# Side-chain swaps in a nanobody against a TACK group nuclease-domain protein

The target is a Phage-Barnase-EndoU-ColicinE5/D-RelE like nuclease 3 domain-containing protein from the TACK group, possibly just one domain of it.

Target sequence: MKDLAIYNILTINGACRETDRGAMKVRFSKRVLNHIVKRHPEVEAHVHKIAETVEYPEVIIRGTRGELKALKFYPALPIGPKYLVVVYREIHEEKVIITAYFTSNLAKIRGEIIWIK

The binder is a 122-residue nanobody (VHH).

Starting design: EVQLVESGGRLVRTGGSLRLSCAASGRNLDNYLMGWFRQAPGKEREVVAAIIGGAGATWHADFVKGRFTISRDNAKNTVYLQMNSLKPEDTAVYYCAARNLANLRSGRFDYWGQGTQVTVSS

Predicted complex (target, then binder):
Amino acid sequence: MKDLAIYNILTINGACRETDRGAMKVRFSKRVLNHIVKRHPEVEAHVHKIAETVEYPEVIIRGTRGELKALKFYPALPIGPKYLVVVYREIHEEKVIITAYFTSNLAKIRGEIIWIK
Amino acid sequence: EVQLVESGGRLVRTGGSLRLSCAASGRNLDNYLMGWFRQAPGKEREVVAAIIGGAGATWHADFVKGRFTISRDNAKNTVYLQMNSLKPEDTAVYYCAARNLANLRSGRFDYWGQGTQVTVSS
């Protein structure tokens, strides 16, 4: 039983490297940011976490329409511990942000796990 | 504290189907990565499939794609592995495991079941 962490690492987490992600730009406009904050006011004070989550995710899920969802856990938010979910697409060499929101429950997030830390 | 109990392993013929269950108790596992692993005699243990949450995101190893499907019933706190088109190579002890995604230490699964034997005869 003790060797299962090794398989886990090789299968899920070993396929993804931070240096590969550092080659892509994370892009979102003021217009997109305003839409995010309008829909998810709790994100306004945490906009810097959007890029952080895409650059250093803990889970990446490919959604049913091909969009990517980067997830990162933030244990010490004023609103309590939450996951930040950042939905984006990869277009050329850029990660284009679609939306972002906090959640305490991953059960709503569908798709295919393509990377996990 | 989480306890995992597998069931459903038995002898089946090549080409047959089998459904494994993993009943979880202790706490809500919506934010856990749940996985099925298997270990055949003389071989290293390998991950077969994984799922996050109830209707959440899934993953299947290439060697089982199209044949095995992981699923979860949140109301019963139970994870399933539907195994179709079984082959002798699928003979193994199958283990259910859980990893808390809020505590990301080195990819280790913190909780393991006792295992259930699946034997596929020619």
């Amino acid at each position: 039983m003790k060797d299962l962490a090794i398989y886990n690492i090789l299968t899920i987490n070993g396929a993804c490297r931070e240096t590969d992600r550092g080659a892509m730009k994370v892009r979102f406009s003021k217009r997109v940011l305003n839409h995010i904050v309008k829909r998810h006011p709790e994100v306004e004070a945490h906009v810097h976490k959007i890029a952080e989550t895409v650059e250093y995710p803990e889970v990446i899920i490919r959604g049913t329409r091909g969009e990517l969802k980067a997830l990162k856990f933030y244990p010490a938010l004023p609103i309590g511990p939450k996951y930040l979910v950042v939905v984006y697409r990869e277009i050329h060499e850029e990660k284009v942000i679609i939306t972002a929101y906090f959640t305490s429950n991953l059960a709503k997030i569908r798709g295919e796990i393509i990377w996990i830390k | 504290e989480v306890q995992l109990v597998e069931s459903g392993g038995r002898l089946v013929r090549t080409g047959g189907s089998l459904r494994l269950s993993c009943a979880a108790s202790g706490r809500n596992l919506d934010n856990y990565l749940m996985g099925w692993f298997r270990q055949a005699p003389g071989k290293e243990r390998e991950v077969v499939a994984a799922i996050i949450g109830g209707a959440g995101a899934t993953w299947h190893a290439d060697f089982v794609k199209g044949r095995f499907t992981i699923s979860r019933d949140n109301a019963k706190n139970t994870v399933y592995l539907q195994m179709n088109s079984l082959k002798p190579e699928d003979t193994a002890v199958y283990y259910c495991a859980a990893r808390n995604l809020a505590n990301l230490r080195s990819g280790r699964f913190d909780y393991w079941g006792q295992g259930t034997q699946v034997t596929v005869s020619s």

The site combines the target's C-terminal stretch, Ser104 to Lys117, with strand residues including Glu58, Ile61, Phe73 and Tyr83. It offers both hydrophobic side chains and exposed backbone. Numbering is sequential along each chain and follows no antibody scheme. Every structure and binding outcome here is computed rather than measured.

## 1. A57S/F109E

These swaps, in CDR2 and CDR3, lower predicted affinity relative to the starting design. Binder Ala57 rests against target Ile61, Gly111 and Ile113 and pairs backbone to backbone with target Ile109. Serine bonds to that backbone through its side chain instead and leaves Gly111. The pose shifts, and binder Arg99 loses its hydrogen bond to target Lys117.

A hydroxyl may suit this hydrophobic spot poorly, though the glutamate could also matter, even without a steady contact. The starting design remains the running best.

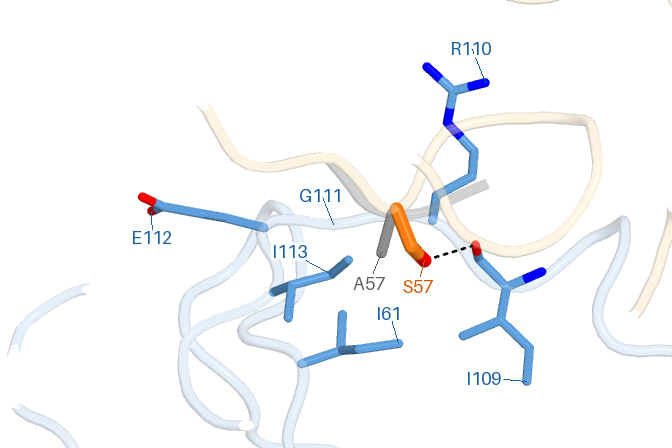
A57S beside target Ile61, Ile109 and Ile113, with the old side chain gray, the new one orange and target residues blue. Only one of the repeated predictions is pictured each time, with dashes for its possible hydrogen bonds; the text counts only contacts that most of the models share.

## 2. I52N/F109A

The calculation strongly disfavors this pair. In CDR2, Ile52 lies against target Leu106 and Ile113, while binder Phe109 has no steady partner. The variant cannot be placed reliably. A polar amide between two aliphatic side chains is a plausible cause, but neither swap is tested alone.

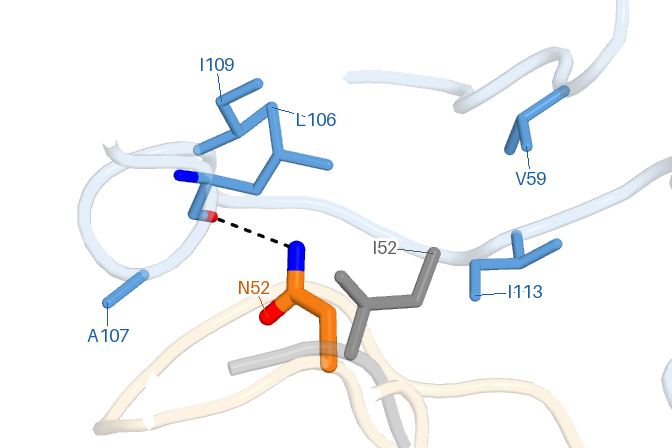
I52N near target Val59, Leu106 and Ile113.

## 3. L33I/G53L

By the model, this variant is less likely to bind. CDR1 position 33 meets target Ile116 with either side chain, and the leucine added to CDR2 finds no lasting partner. As the binder shifts, its Ala55 takes over from Ile52 against target Leu106, and its Asn31 loses hydrogen bonds to the backbone of target Ser104 and Leu106. The extra bulk may displace the loops.

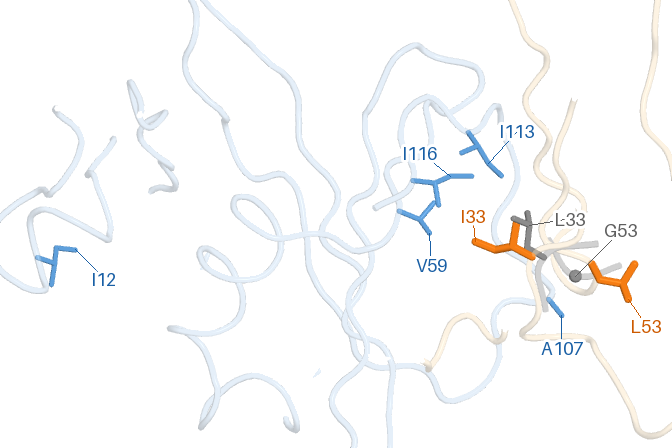
L33I/G53L with target Ala107, Ile113 and Ile116.

## 4. A102R

Predicted affinity is higher with this CDR3 swap, which joins the running best. Alanine touches target Phe73 and makes a backbone hydrogen bond to target Tyr83; arginine keeps only the Phe73 contact. A long cationic side chain can sit favorably on an aromatic ring, but the contacts alone do not explain the gain.

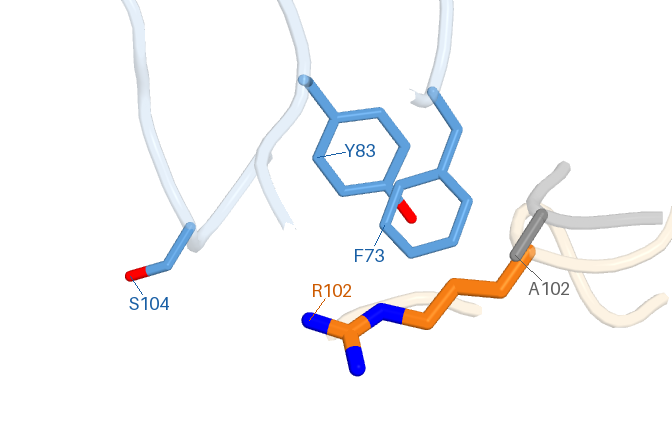
A102R beside target Phe73, Tyr83 and Ser104.

## 5. R108G/F109G

Two glycines in CDR3 make predicted affinity much lower. Binder Arg108 and Phe109 only graze the target near Asp3, and the glycines hold no steady contact. Binder Leu33 settles onto target Ile116, but the bond from binder Arg99 to target Lys117 disappears. Added flexibility may undermine the loop's shape.

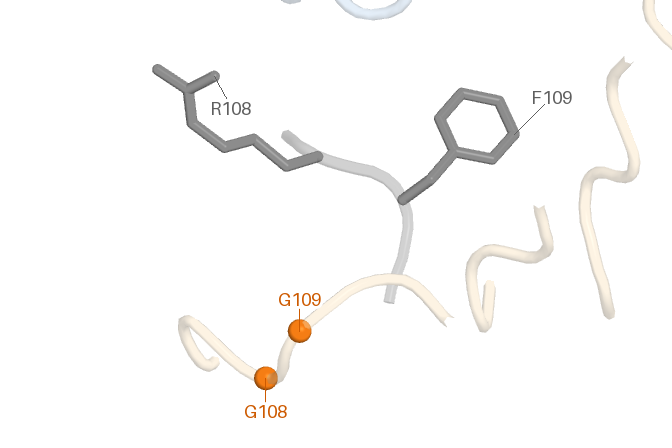
R108G/F109G, with the old binder laid onto the new pose and no target residue near enough to draw.

## 6. I52V

Shortening this CDR2 side chain is disfavored by the calculation. Isoleucine spans target Leu106 and Ile113, whereas valine, one carbon smaller, reaches only Leu106. Reach appears to matter here as well as hydrophobicity, and Ile52 stays.

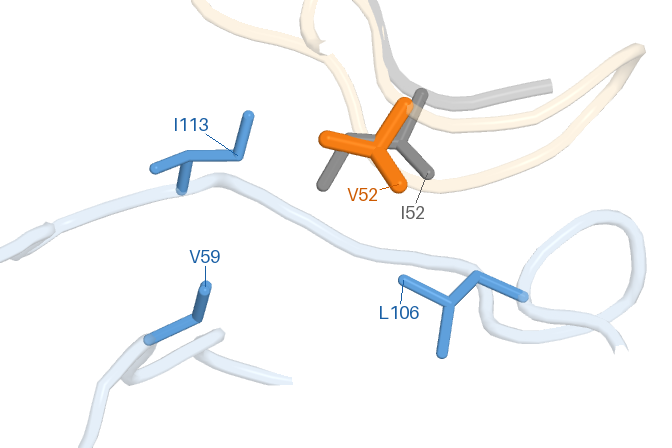
I52V with target Val59, Leu106 and Ile113.

## 7. L33I/R102A

The model rates this pair less likely to bind than the running best. Binder Ile33 presses on target Ile116, which leucine only brushes in the running best. In a shifted pose, binder Ala102 regains its bond to target Tyr83, and binder Leu101 also meets that ring. These added contacts do not explain the decline, which is consistent with undoing step 4.

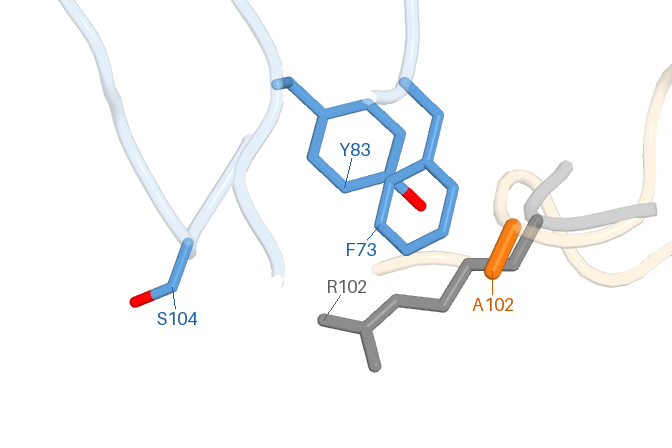
R102A near target Phe73 and Tyr83.

## 8. R102Y

Predicted affinity falls sharply with tyrosine at this CDR3 position. It touches both target Phe73 and Tyr83, where arginine touches only Phe73, and the shifted binder gains packing elsewhere too. The contacts give no clear reason for the loss; arginine's charge or flexibility may be what counts.

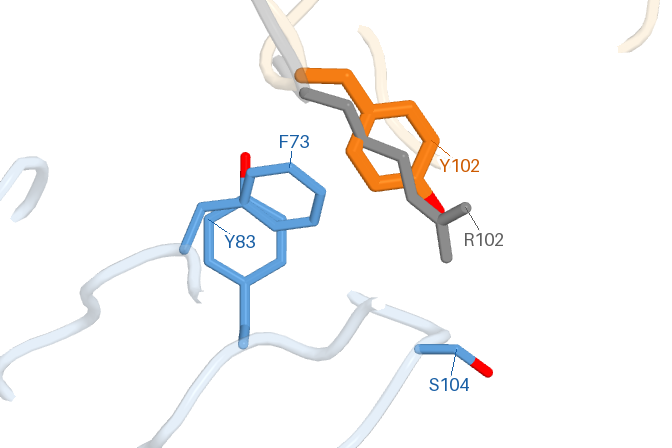
R102Y against target Phe73 and Tyr83.

## 9. T58P

Proline in CDR2 is disfavored by the calculation. Binder Thr58 pairs its backbone with target Gly111 and Ile113, like a neighboring strand. Proline has no amide hydrogen to donate, and the Gly111 bond vanishes as the pose moves. That probably outweighs the new packing by binder Leu33 and Ala57.

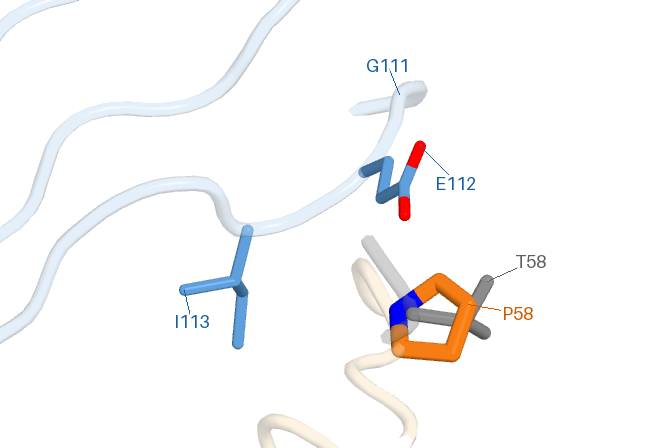
T58P alongside target Gly111, Glu112 and Ile113.

## 10. R108Y

Predicted affinity is essentially unchanged, so the running best keeps Arg108. Either side chain at this CDR3 position only skims target Asp3. Its positive charge therefore seems dispensable, which makes lost charge an unlikely explanation for step 5.

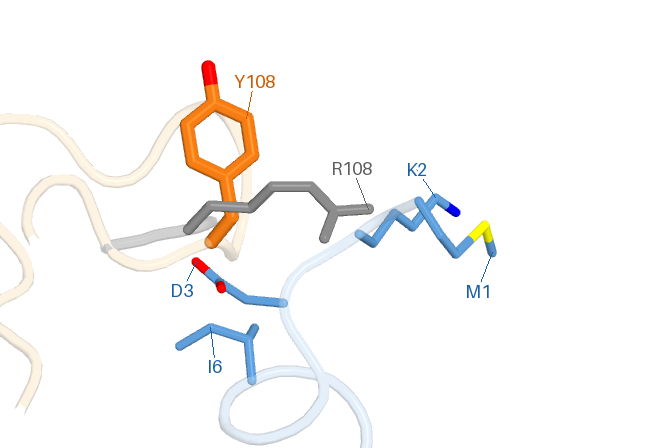
R108Y near target Met1, Lys2, Asp3 and Ile6.

## 11. G56F/A57Q

Enlarging these CDR2 neighbors lowers predicted affinity. Where glycine makes only glancing contact, Phe56 lies on target Arg110 and pairs with the backbone of target Gly111. Gln57 bonds to the backbone of target Leu106 and Ile109 but gives up alanine's contact with target Ile61. Binder Thr58 loses its Gly111 bond, as in step 9, so the new contacts may come at the expense of strand pairing.

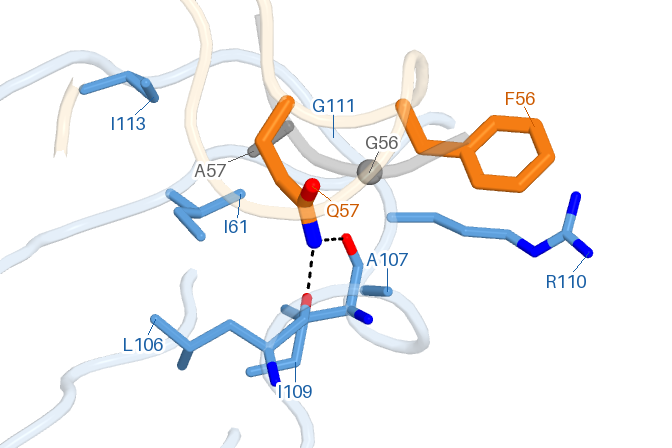
G56F/A57Q among target Ile61, Leu106, Ile109, Arg110 and Gly111.

## 12. G56N/W59Y

The calculation favors these CDR2 swaps, and both are carried forward. Asn56 lies against target Arg110 and hydrogen-bonds to it, to the backbone of target Ala107 and, through its own backbone, to target Gly111. Binder Trp59 rests on target Ile9 in the preceding model, whereas tyrosine just brushes target Ile113.

The pose shifts, costing binder Ile52 and Ala57 some packing, while binder Asn31 and Leu101 engage target Tyr83. Binder Thr58 keeps its pairing. A compact amide seems well matched to this polar loop, although the two swaps cannot be separated.

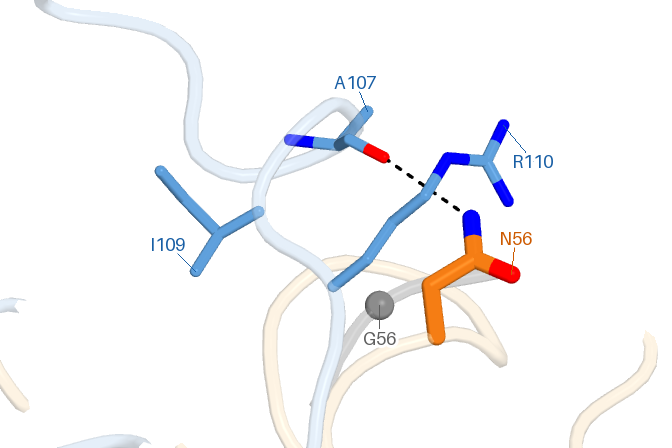
G56N beside target Ala107, Ile109 and Arg110.

## 13. R99L/R102I

Replacing these CDR3 arginines makes binding far less likely, by the model. Arg99 bonds to the backbone of target Lys117, and Arg102 lies on target Phe73; without them, no reliable pose emerges. Aliphatic side chains supply neither hydrogen bonds nor charge, and either swap could be responsible.

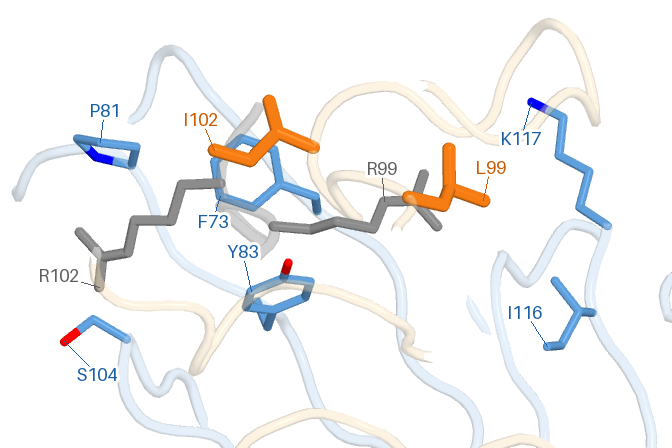
R99L/R102I with target Phe73, Tyr83, Ile116 and Lys117.

## 14. N56Q/R102W

Predicted affinity is much lower for this pair. Binder Gln56 holds target Arg110 but trades the bonds to target Ala107 and Gly111 for one to Ile109. Binder Trp102 covers target Phe73 and Tyr83, while the shifted binder loses its Asn31 and Leu101 contacts with Tyr83 and its Gly107 bond to target Lys117. The resemblance to step 8 suggests that an aromatic ring at 102 fits poorly, though glutamine may contribute.

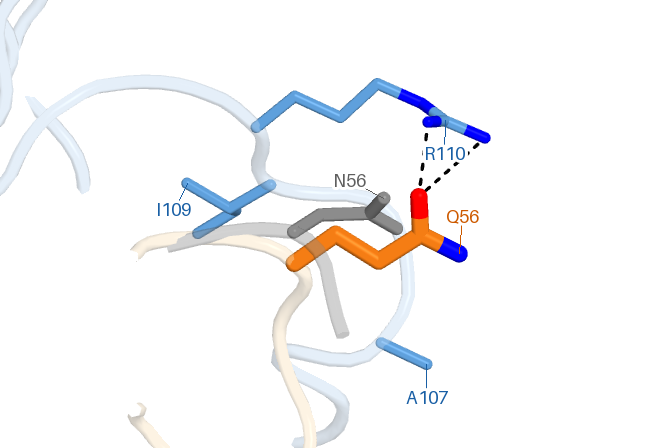
N56Q near target Ala107, Ile109 and Arg110, with the old binder laid onto the new pose.

## 15. L104M/F109T

This CDR3 pair is more likely to bind, by the model, and enters the running best. Binder Leu104 contacts target Glu58 and Ile116; methionine keeps Glu58 and exchanges Ile116 for target Val59. Its flexible, unbranched chain may follow that strand better. Binder position 109 has no steady contact before or after, but an indirect benefit from threonine remains possible.

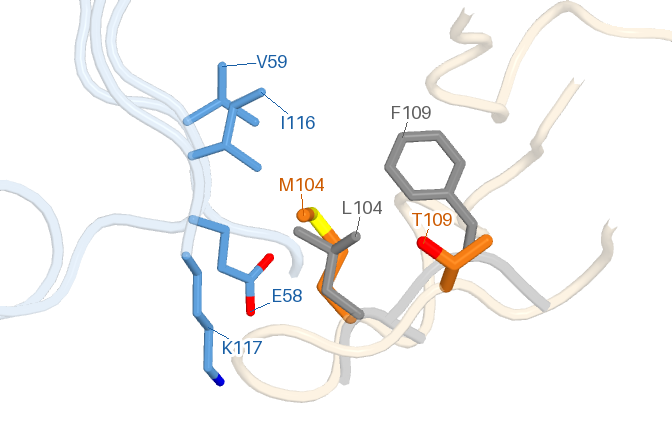
L104M/F109T with target Glu58, Val59, Ile116 and Lys117.

## 16. N31S/R99S

These serines, in CDR1 and CDR3, are heavily disfavored by the calculation. Binder Asn31 bonds to target Tyr83; serine does so through its backbone and adds bonds to the backbone of target Ser104 and Leu106. Ser99, however, loses arginine's hold on target Lys117, and binder Ser106 and Gly107 also let go of it as the pose moves. Release of the target's C-terminal residue is a likely cause, though neither swap is isolated.

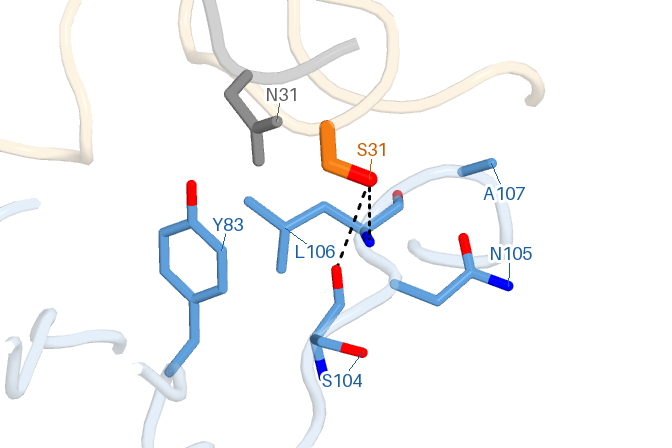
N31S near target Tyr83, Ser104 and Leu106.

## The resulting design

The overall best comes from step 15 and carries G56N/W59Y/A102R/L104M/F109T. Its predicted affinity is far higher than the starting design's, and its interface is modelled with confidence.

Final sequence: EVQLVESGGRLVRTGGSLRLSCAASGRNLDNYLMGWFRQAPGKEREVVAAIIGGANATYHADFVKGRFTISRDNAKNTVYLQMNSLKPEDTAVYYCAARNLRNMRSGRTDYWGQGTQVTVSS

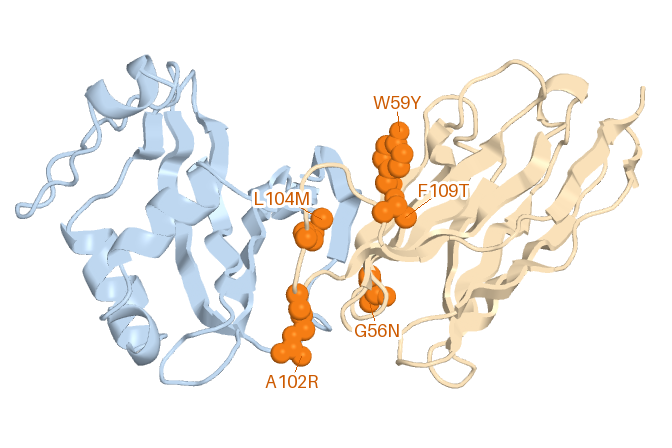
The whole final complex, with the target pale blue, the binder pale orange and side chains that differ from the start as orange spheres.

## What this target wants

The predictions favor a CDR2 that pairs its backbone with target Ile109, Gly111 and Ile113 through binder Asn56 and Thr58. Around that pairing they favor a compact amide at 56, a small nonpolar residue at 57 and a hydrophobe with isoleucine's reach at 52. Framework Lys65 adds a salt bridge to target Glu112.

In CDR3, they favor arginine at 102 against target Phe73, methionine at 104 along target Glu58 and Val59, and Arg99 holding target Lys117 together with binder Ser106 and Gly107. Binder Asn31 and Leu101 engage target Tyr83, and binder Leu33 covers target Ile116. The preferences at 56, 57, 99 and 104 rest on paired swaps and are less certain.

The calculations argue against proline at binder position 58, a shorter or polar residue at 52, aromatic rings at 102, removal of Arg99, and paired glycines at 108 and 109. Extra contacts alone are a poor guide, since several variants gain them while predicted affinity falls.